Engineer: The target is an Actinomycetota holo-[acyl-carrier-protein] synthase, the enzyme that attaches phosphopantetheine to acyl carrier protein. What is the site like?

Analyst: It spans helices, a bit of strand and neighboring loops, mixing hydrophobic and charged side chains. Structures and outcomes here are all computed, with no assay behind them.

Engineer: Here is the target: MQVVTGIDVVEVERFRTVLLRTPTLAERVFTEAERDSAKGRPAQLAGRFAVKEAALKALGVGIGAVPLRELEVVSDPSGAPRLELGPGARALADRRGWSSVSCSISHERSVAVAVVVALVV

And the starting nanobody, which receives every swap: QVKLQESGGGLVQPGGSLRLSCASSVPNLAYYSLGWYRQAPGKQRELVAGITIIFRTAYADSVKGRFTISRDDAKNTVFLQMNSLTTEDTAVYYCNAKDVTKRPVAEYWGQGTQVTVSS

Computed backbone of the complex, before any changes:
Amino acid sequence: MQVVTGIDVVEVERFRTVLLRTPTLAERVFTEAERDSAKGRPAQLAGRFAVKEAALKALGVGIGAVPLRELEVVSDPSGAPRLELGPGARALADRRGWSSVSCSISHERSVAVAVVVALVV
Amino acid sequence: QVKLQESGGGLVQPGGSLRLSCASSVPNLAYYSLGWYRQAPGKQRELVAGITIIFRTAYADSVKGRFTISRDDAKNTVFLQMNSLTTEDTAVYYCNAKDVTKRPVAEYWGQGTQVTVSS
């Protein structure tokens, strides 16, 4: 049994600026559920984006290997984030031997940080 | 469908500068992760600089501090500013674009532009 990890940091103001410049980008990167749970807050979306990037790192692949919408960050009632994998992402994770995955997000004014941890069997 | 065309290469003396441009025919470059790669004779193609859809940049160690990648999505163009050039930078430079929002990932390459650094 092994553990693989990915970590990513997203600068919130830069992220906000990109979304303002390209209004349709949020729809291509995030699911409706992700956008709804973020309530239009750039820091929340930046955190979810950081999870997606961290997940790619944990999978050992580059950006573009999996559609970003398939690396979905959902929230439980307590607000805790969970990573849900769409079909292509699940297939890749299965090939990598992933048996479970967890994530965490933290914010500090200007940045969002995310970590993804997976057990490999 | 996507056409990438590099320009700005040429002959330059050591210590000099060049600015590469890559024009794209896509309707909206903002959905693309972009990069510059280079290949010297007898070597494998290597990443020089990348810039993501959120303008995060990454550079090869050999070019950090000397090269700057940037993108102008309104002009569908990506740039590579190359300063303090050395003979080790001599290579064909290629533009790369990946649509990170699609399945399967669509990846495109330009034809390349020659950069030669010699005295």

Numbering is sequential along each chain. Does Ile54His + Asp99Gly weaken binding?

Analyst: Yes, sharply, in the prediction. Ile54 in CDR2 rests on target Val10, Phe15 and Phe49, while Asp99 in CDR3 only grazes target Arg28. The variant finds no reliable pose. Polar histidine may suit that oily patch poorly, but either swap could be responsible.

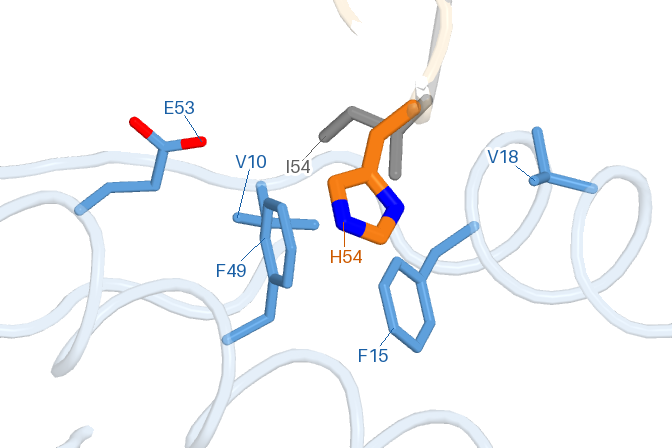
Ile54His overlaid on the earlier pose near target Val10, Phe15 and Phe49, with the old side chain gray, the new orange and target residues blue. Each close-up shows one of several predicted models, with close polar atoms joined by dashes; the text counts only contacts that most of the models share.

Engineer: Does Tyr31Phe, in CDR1, make the binder stickier?

Analyst: No, it is predicted to be about equally sticky, so tyrosine stays. The hydrogen bond to target Thr24 becomes packing and the contact with target Thr22 goes, but the ring still lies against target Leu25 and Arg28. The hydroxyl seems dispensable.

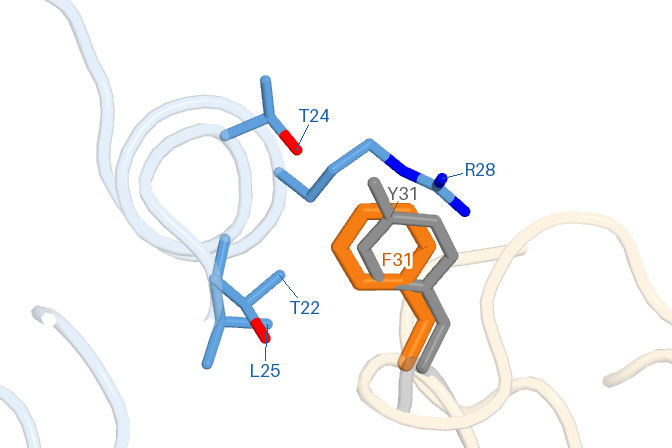
Tyr31Phe with target Thr22, Thr24, Leu25 and Arg28.

Engineer: With Tyr31Glu + Ile54Thr, would the complex be more or less stable?

Analyst: Much less stable, as modelled, with no dependable pose. Both swaps trade hydrophobic packing for polarity, one at target Leu25 and the other at target Phe15 and Phe49. Their effects can't be separated.

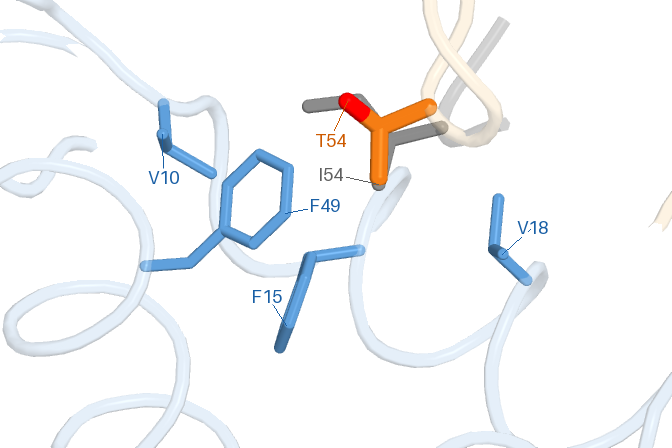
Ile54Thr with target Val10, Phe15, Val18 and Phe49.

Engineer: Does Val100Ile + Val105Ile, in CDR3, weaken binding?

Analyst: Yes, predicted binding drops. The valines sit against target Ile63 and Gly64 respectively, and the variant's placement is uncertain. An extra carbon may cause crowding at either position.

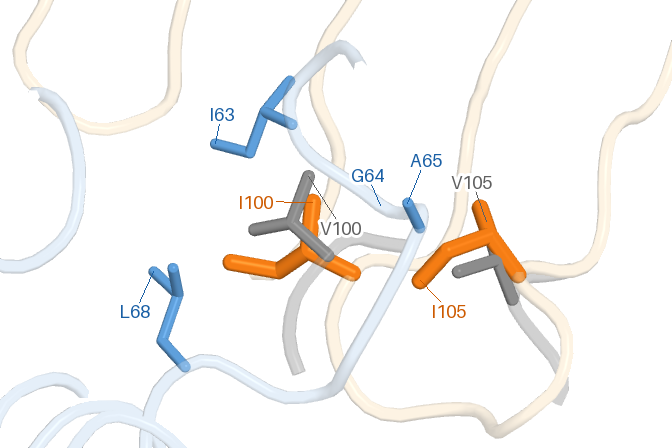
Val100Ile + Val105Ile with target Ile63, Gly64, Ala65 and Leu68.

Engineer: Is the binder stickier with Thr52Asn, in CDR2?

Analyst: Yes, far stickier by prediction, and this becomes the best design so far. Threonine has no consistent contact, whereas asparagine brushes target Phe49, Glu53 and Ile63. Binder Ile54 also reaches target Val18, binder Phe55 gains a backbone hydrogen bond to target Arg14, and binder Lys98 meets target Gly64. The neutral amide may help seat the surrounding loops.

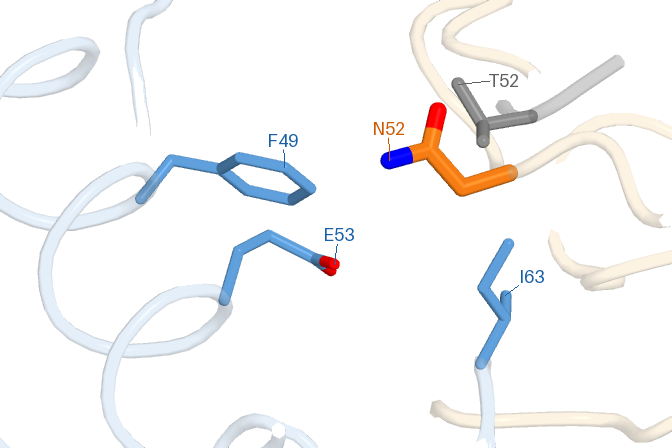
Thr52Asn with target Phe49, Glu53 and Ile63.

Engineer: What would Ile53Tyr, next door, do to the complex's stability?

Analyst: The computed complex is much less stable. Isoleucine nestles against target Leu25 and Phe49, and tyrosine yields no convincing pose. Its long, polar-tipped ring probably doesn't fit there.

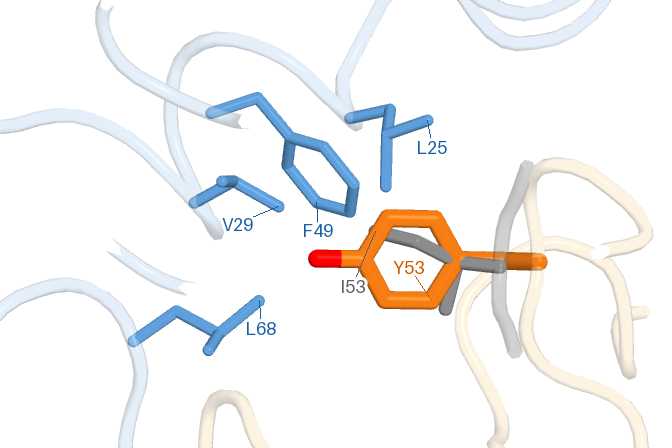
Ile53Tyr with target Leu25, Val29, Phe49 and Leu68.

Engineer: Does Arg103Asp + Val105Asp, in CDR3, weaken binding?

Analyst: Yes, it is expected to. In the best design so far, Arg103 lies on target Pro67 and Glu70, and Val105 on target Val66 and Pro67. Neither aspartate holds a contact. Short, charged side chains seem poor cover for this loop, and a new salt bridge from binder Asp99 to target Arg28 doesn't compensate.

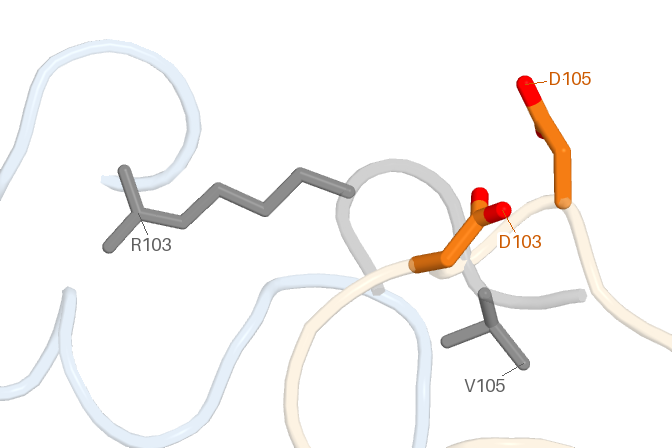
Arg103Asp + Val105Asp, with the old binder overlaid on the new pose and no target residue near enough to draw.

Engineer: Does Tyr31Arg + Gly50Tyr + Ile53Tyr make it stickier?

Analyst: No, far less sticky in the model, which can't place it reliably. Arginine replaces a ring beside target Arg28, risking repulsion, and Gly50 in CDR2, which skims target Ile63, becomes bulky. Ile53Tyr is already very costly alone, so we learn little about the others.

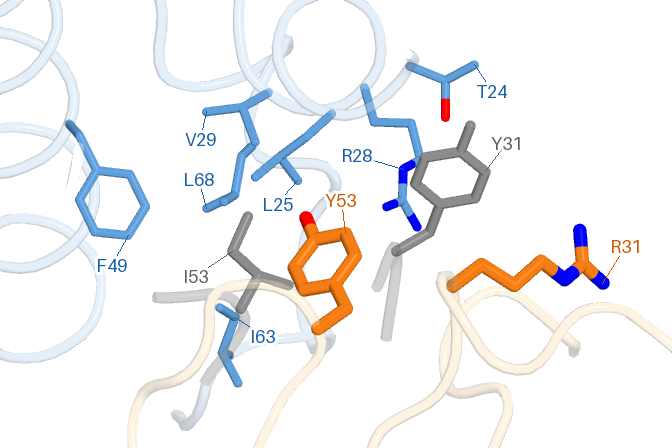
Ile53Tyr and Tyr31Arg with target Thr24, Leu25, Arg28 and Phe49.

Engineer: Would Gly50Val + Ile54Leu + Val105Ser leave the complex more or less stable?

Analyst: Far less stable, the prediction says, and the pose is unresolved. Valine adds bulk near target Ile63, leucine changes the branching against target Phe15 and Phe49, and serine offers target Val66 and Pro67 less hydrophobic surface. Any of these could matter.

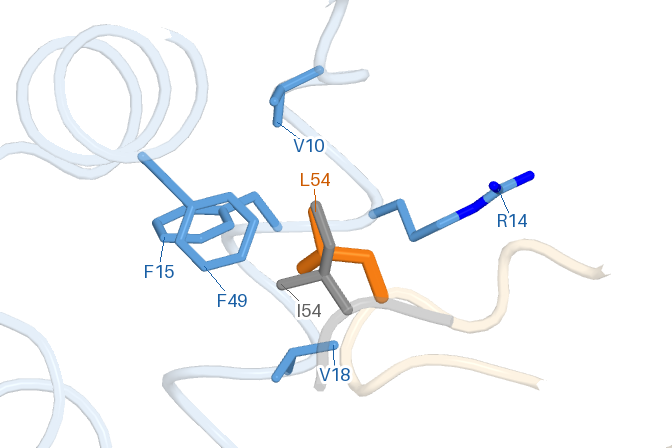
Ile54Leu with target Val10, Phe15, Val18 and Phe49.

Engineer: Does Lys98Thr + Arg103Asn + Val105Met, all in CDR3, weaken binding?

Analyst: Yes, predicted binding falls steeply. Threonine loses lysine's hydrogen bond to the target Ile63 backbone and only grazes target Gly64. Yet asparagine hydrogen-bonds to target Glu70, and methionine spreads from target Gly64 to Pro67. The lost lysine contacts may matter, but the contacts don't clearly explain so large a drop.

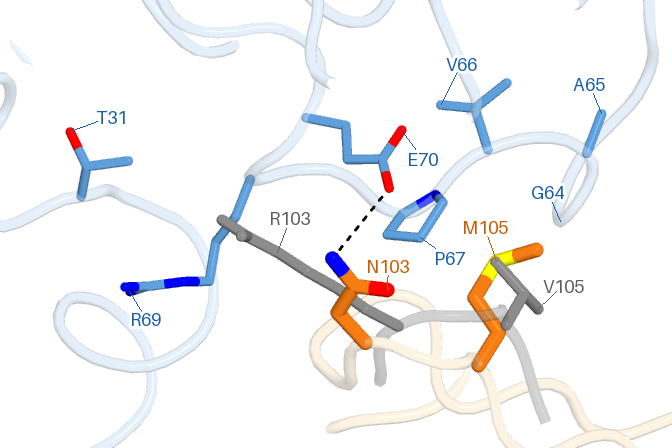
Val105Met and Arg103Asn with target Gly64, Val66, Pro67 and Glu70.

Engineer: Does Asn52Asp make the binder stickier?

Analyst: No, it is modelled as much less sticky. Aspartate has nearly asparagine's shape but puts a negative charge beside target Glu53. Repulsion is the likely cause, even though binder Arg56 gains a salt bridge to that glutamate.

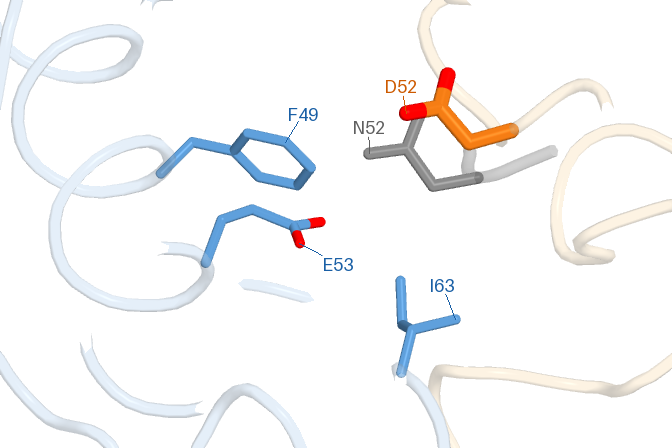
Asn52Asp with target Phe49, Glu53 and Ile63.

Engineer: How stable would the complex be with Ile53Val + Ile54Val + Arg56Gly, all in CDR2?

Analyst: Much less stable by computation, with no trustworthy pose. Both isoleucines shorten at the hydrophobic patch around target Phe49. Glycine removes arginine's salt bridge to target Asp8 and its hydrogen bond to the target Val9 backbone. Underfilling the patch is plausible, though not isolated.

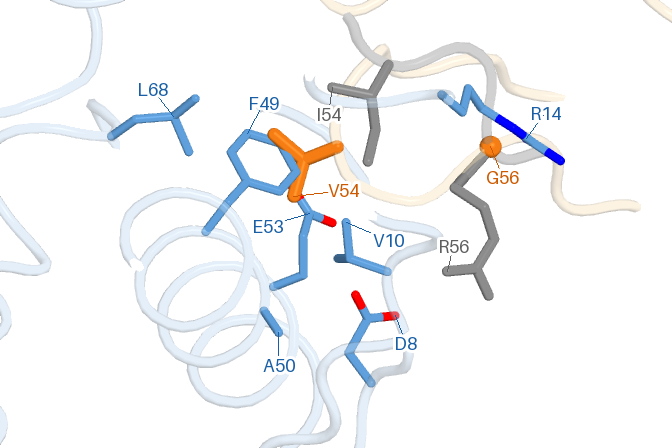
Ile54Val and Arg56Gly overlaid on the earlier pose near target Asp8, Val10, Arg14 and Phe49.

Engineer: Does Val105Phe weaken binding?

Analyst: Yes, heavily, according to the model. Valine covers target Val66 and Pro67, while the ring lands on target Gly64 and Ala65 instead. Binder Phe55 also loses its backbone hydrogen bond to target Arg14. The ring may be too large for valine's spot.

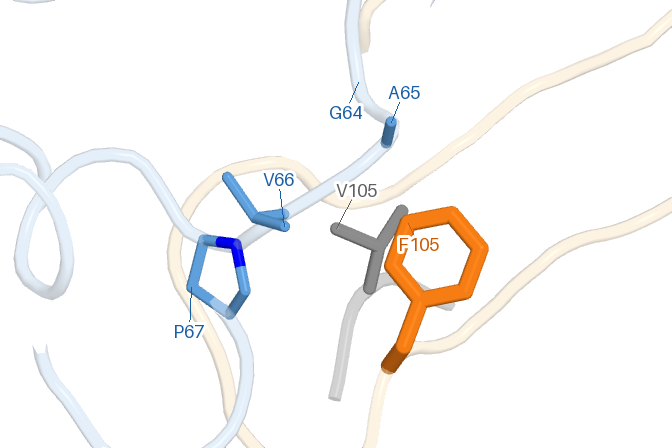
Val105Phe with target Gly64, Ala65, Val66 and Pro67.

Engineer: Is it stickier with Ile53Pro?

Analyst: No, far less sticky, as predicted. Proline keeps the contact with target Leu25 but loses target Phe49, and it may constrain CDR2's backbone. Binder Asn52 gains a hydrogen bond to target Glu53, to no avail. With tyrosine also faring badly, this position seems to need a particular shape.

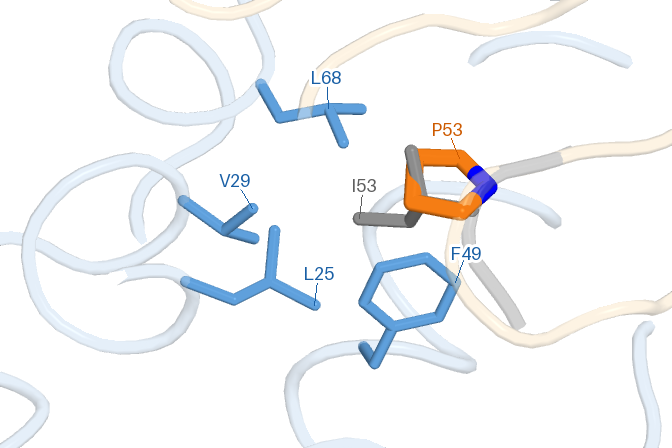
Ile53Pro with target Leu25, Val29, Phe49 and Leu68.

Engineer: With Phe55Ser + Arg56Ser, in CDR2, would the complex be more or less stable?

Analyst: More stable in the prediction, making it the best design so far. Ser55 gives up packing on target Val18 but keeps the backbone hydrogen bond to target Arg14. Ser56 only brushes target Arg14 and Ile63. Arginine's bonds to target Asp8 and Val9 go, but so does its positive charge near target Arg14 and Lys57. That relief may outweigh the losses, though neither swap appears alone.

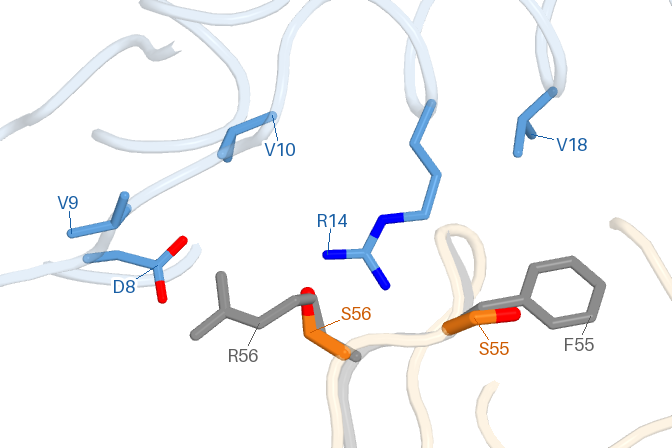
Arg56Ser and Phe55Ser with target Asp8, Val9, Arg14 and Val18.

Engineer: Does Ser33Ala + Arg103Ile + Val105Ile weaken binding?

Analyst: No, it strengthens predicted binding, and all three carry forward. The partners are unchanged: Ala33 in CDR1 meets target Ile63, Ile103 meets target Pro67 and Glu70, and Ile105 meets target Val66 and Pro67. More hydrophobic packing may help, as may removing a positive charge near target Arg69. Val105Ile also appears in the weaker variant with Val100Ile, so its own effect is unclear.

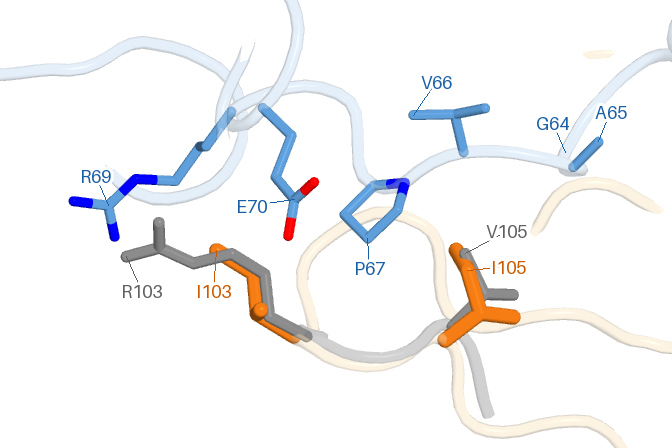
Val105Ile and Arg103Ile with target Val66, Pro67, Arg69 and Glu70.

Engineer: Does Lys102Gln + Ile103Glu, in CDR3, make the binder stickier?

Analyst: No, computed stickiness is about the same, so neither is kept. Glutamine removes a positive charge near target Arg28. Glutamate retains the packing on target Pro67 and Glu70 and forms a salt bridge with target Arg69, but sits near the negative Glu70. These effects may cancel.

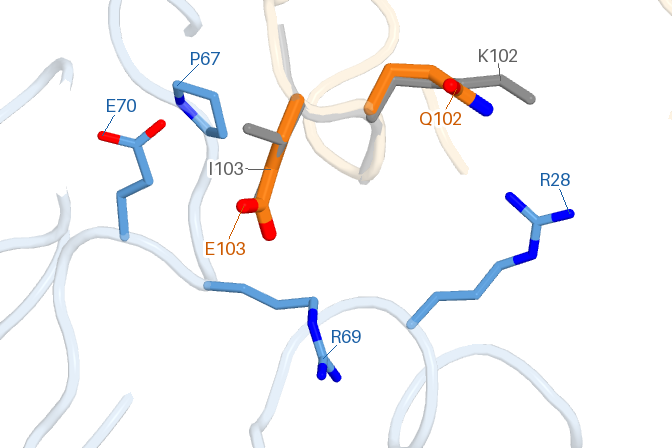
Ile103Glu and Lys102Gln with target Arg28, Pro67, Arg69 and Glu70.

Engineer: Would Asp99Asn make the complex more or less stable?

Analyst: It is predicted to be about equally stable, so aspartate stays. Aspartate only grazes target Arg28 and asparagine makes no lasting contact, suggesting this charge contributes little.

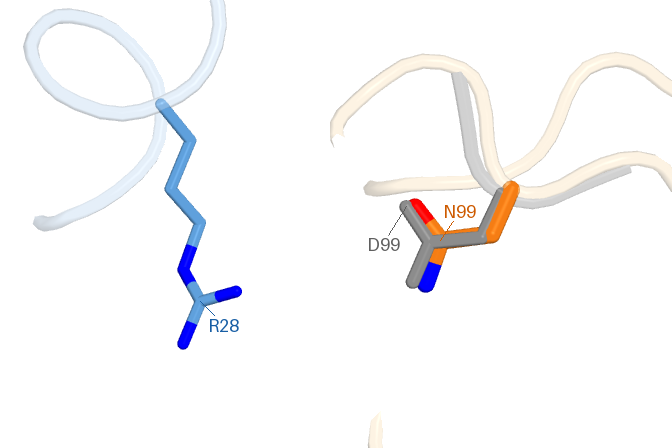
Asp99Asn with target Arg28.

Engineer: Which design comes out best overall?

Analyst: The one with Ser33Ala + Thr52Asn + Phe55Ser + Arg56Ser + Arg103Ile + Val105Ile. Its predicted binding is far better than the start's, and its interface is modelled with confidence.

Its sequence is: QVKLQESGGGLVQPGGSLRLSCASSVPNLAYYALGWYRQAPGKQRELVAGINIISSTAYADSVKGRFTISRDDAKNTVFLQMNSLTTEDTAVYYCNAKDVTKIPIAEYWGQGTQVTVSS

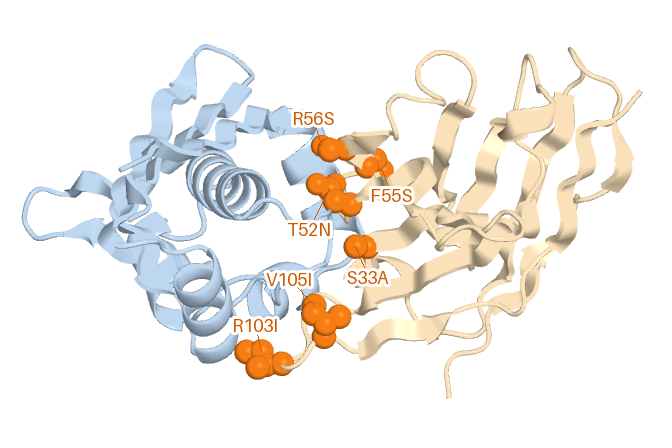
The whole final complex, target pale blue and binder pale orange, with side chains that differ from the start as orange spheres.

Engineer: So what does this target want from a binder?

Analyst: The predictions favor binder Ile53 and Ile54 on the hydrophobic patch of target Val10, Phe15, Val18, Leu25 and Phe49, with neutral Asn52 near target Glu53. Every variant altering either isoleucine fares much worse, although position 54 never changes alone. They favor an aromatic ring at binder 31 against target Leu25 and Arg28, and, as a pair, serines at binder 55 and 56.

Along the target loop from Ile63 to Glu70, the favored combination is binder Ala33, Lys98, Val100, Ile103 and Ile105, with some latitude at 103. They disfavor a negative charge at binder 52, tyrosine or proline at 53, phenylalanine at 105, and paired aspartates at 103 and 105. Here, well-fitted packing appears to count for more than added salt bridges.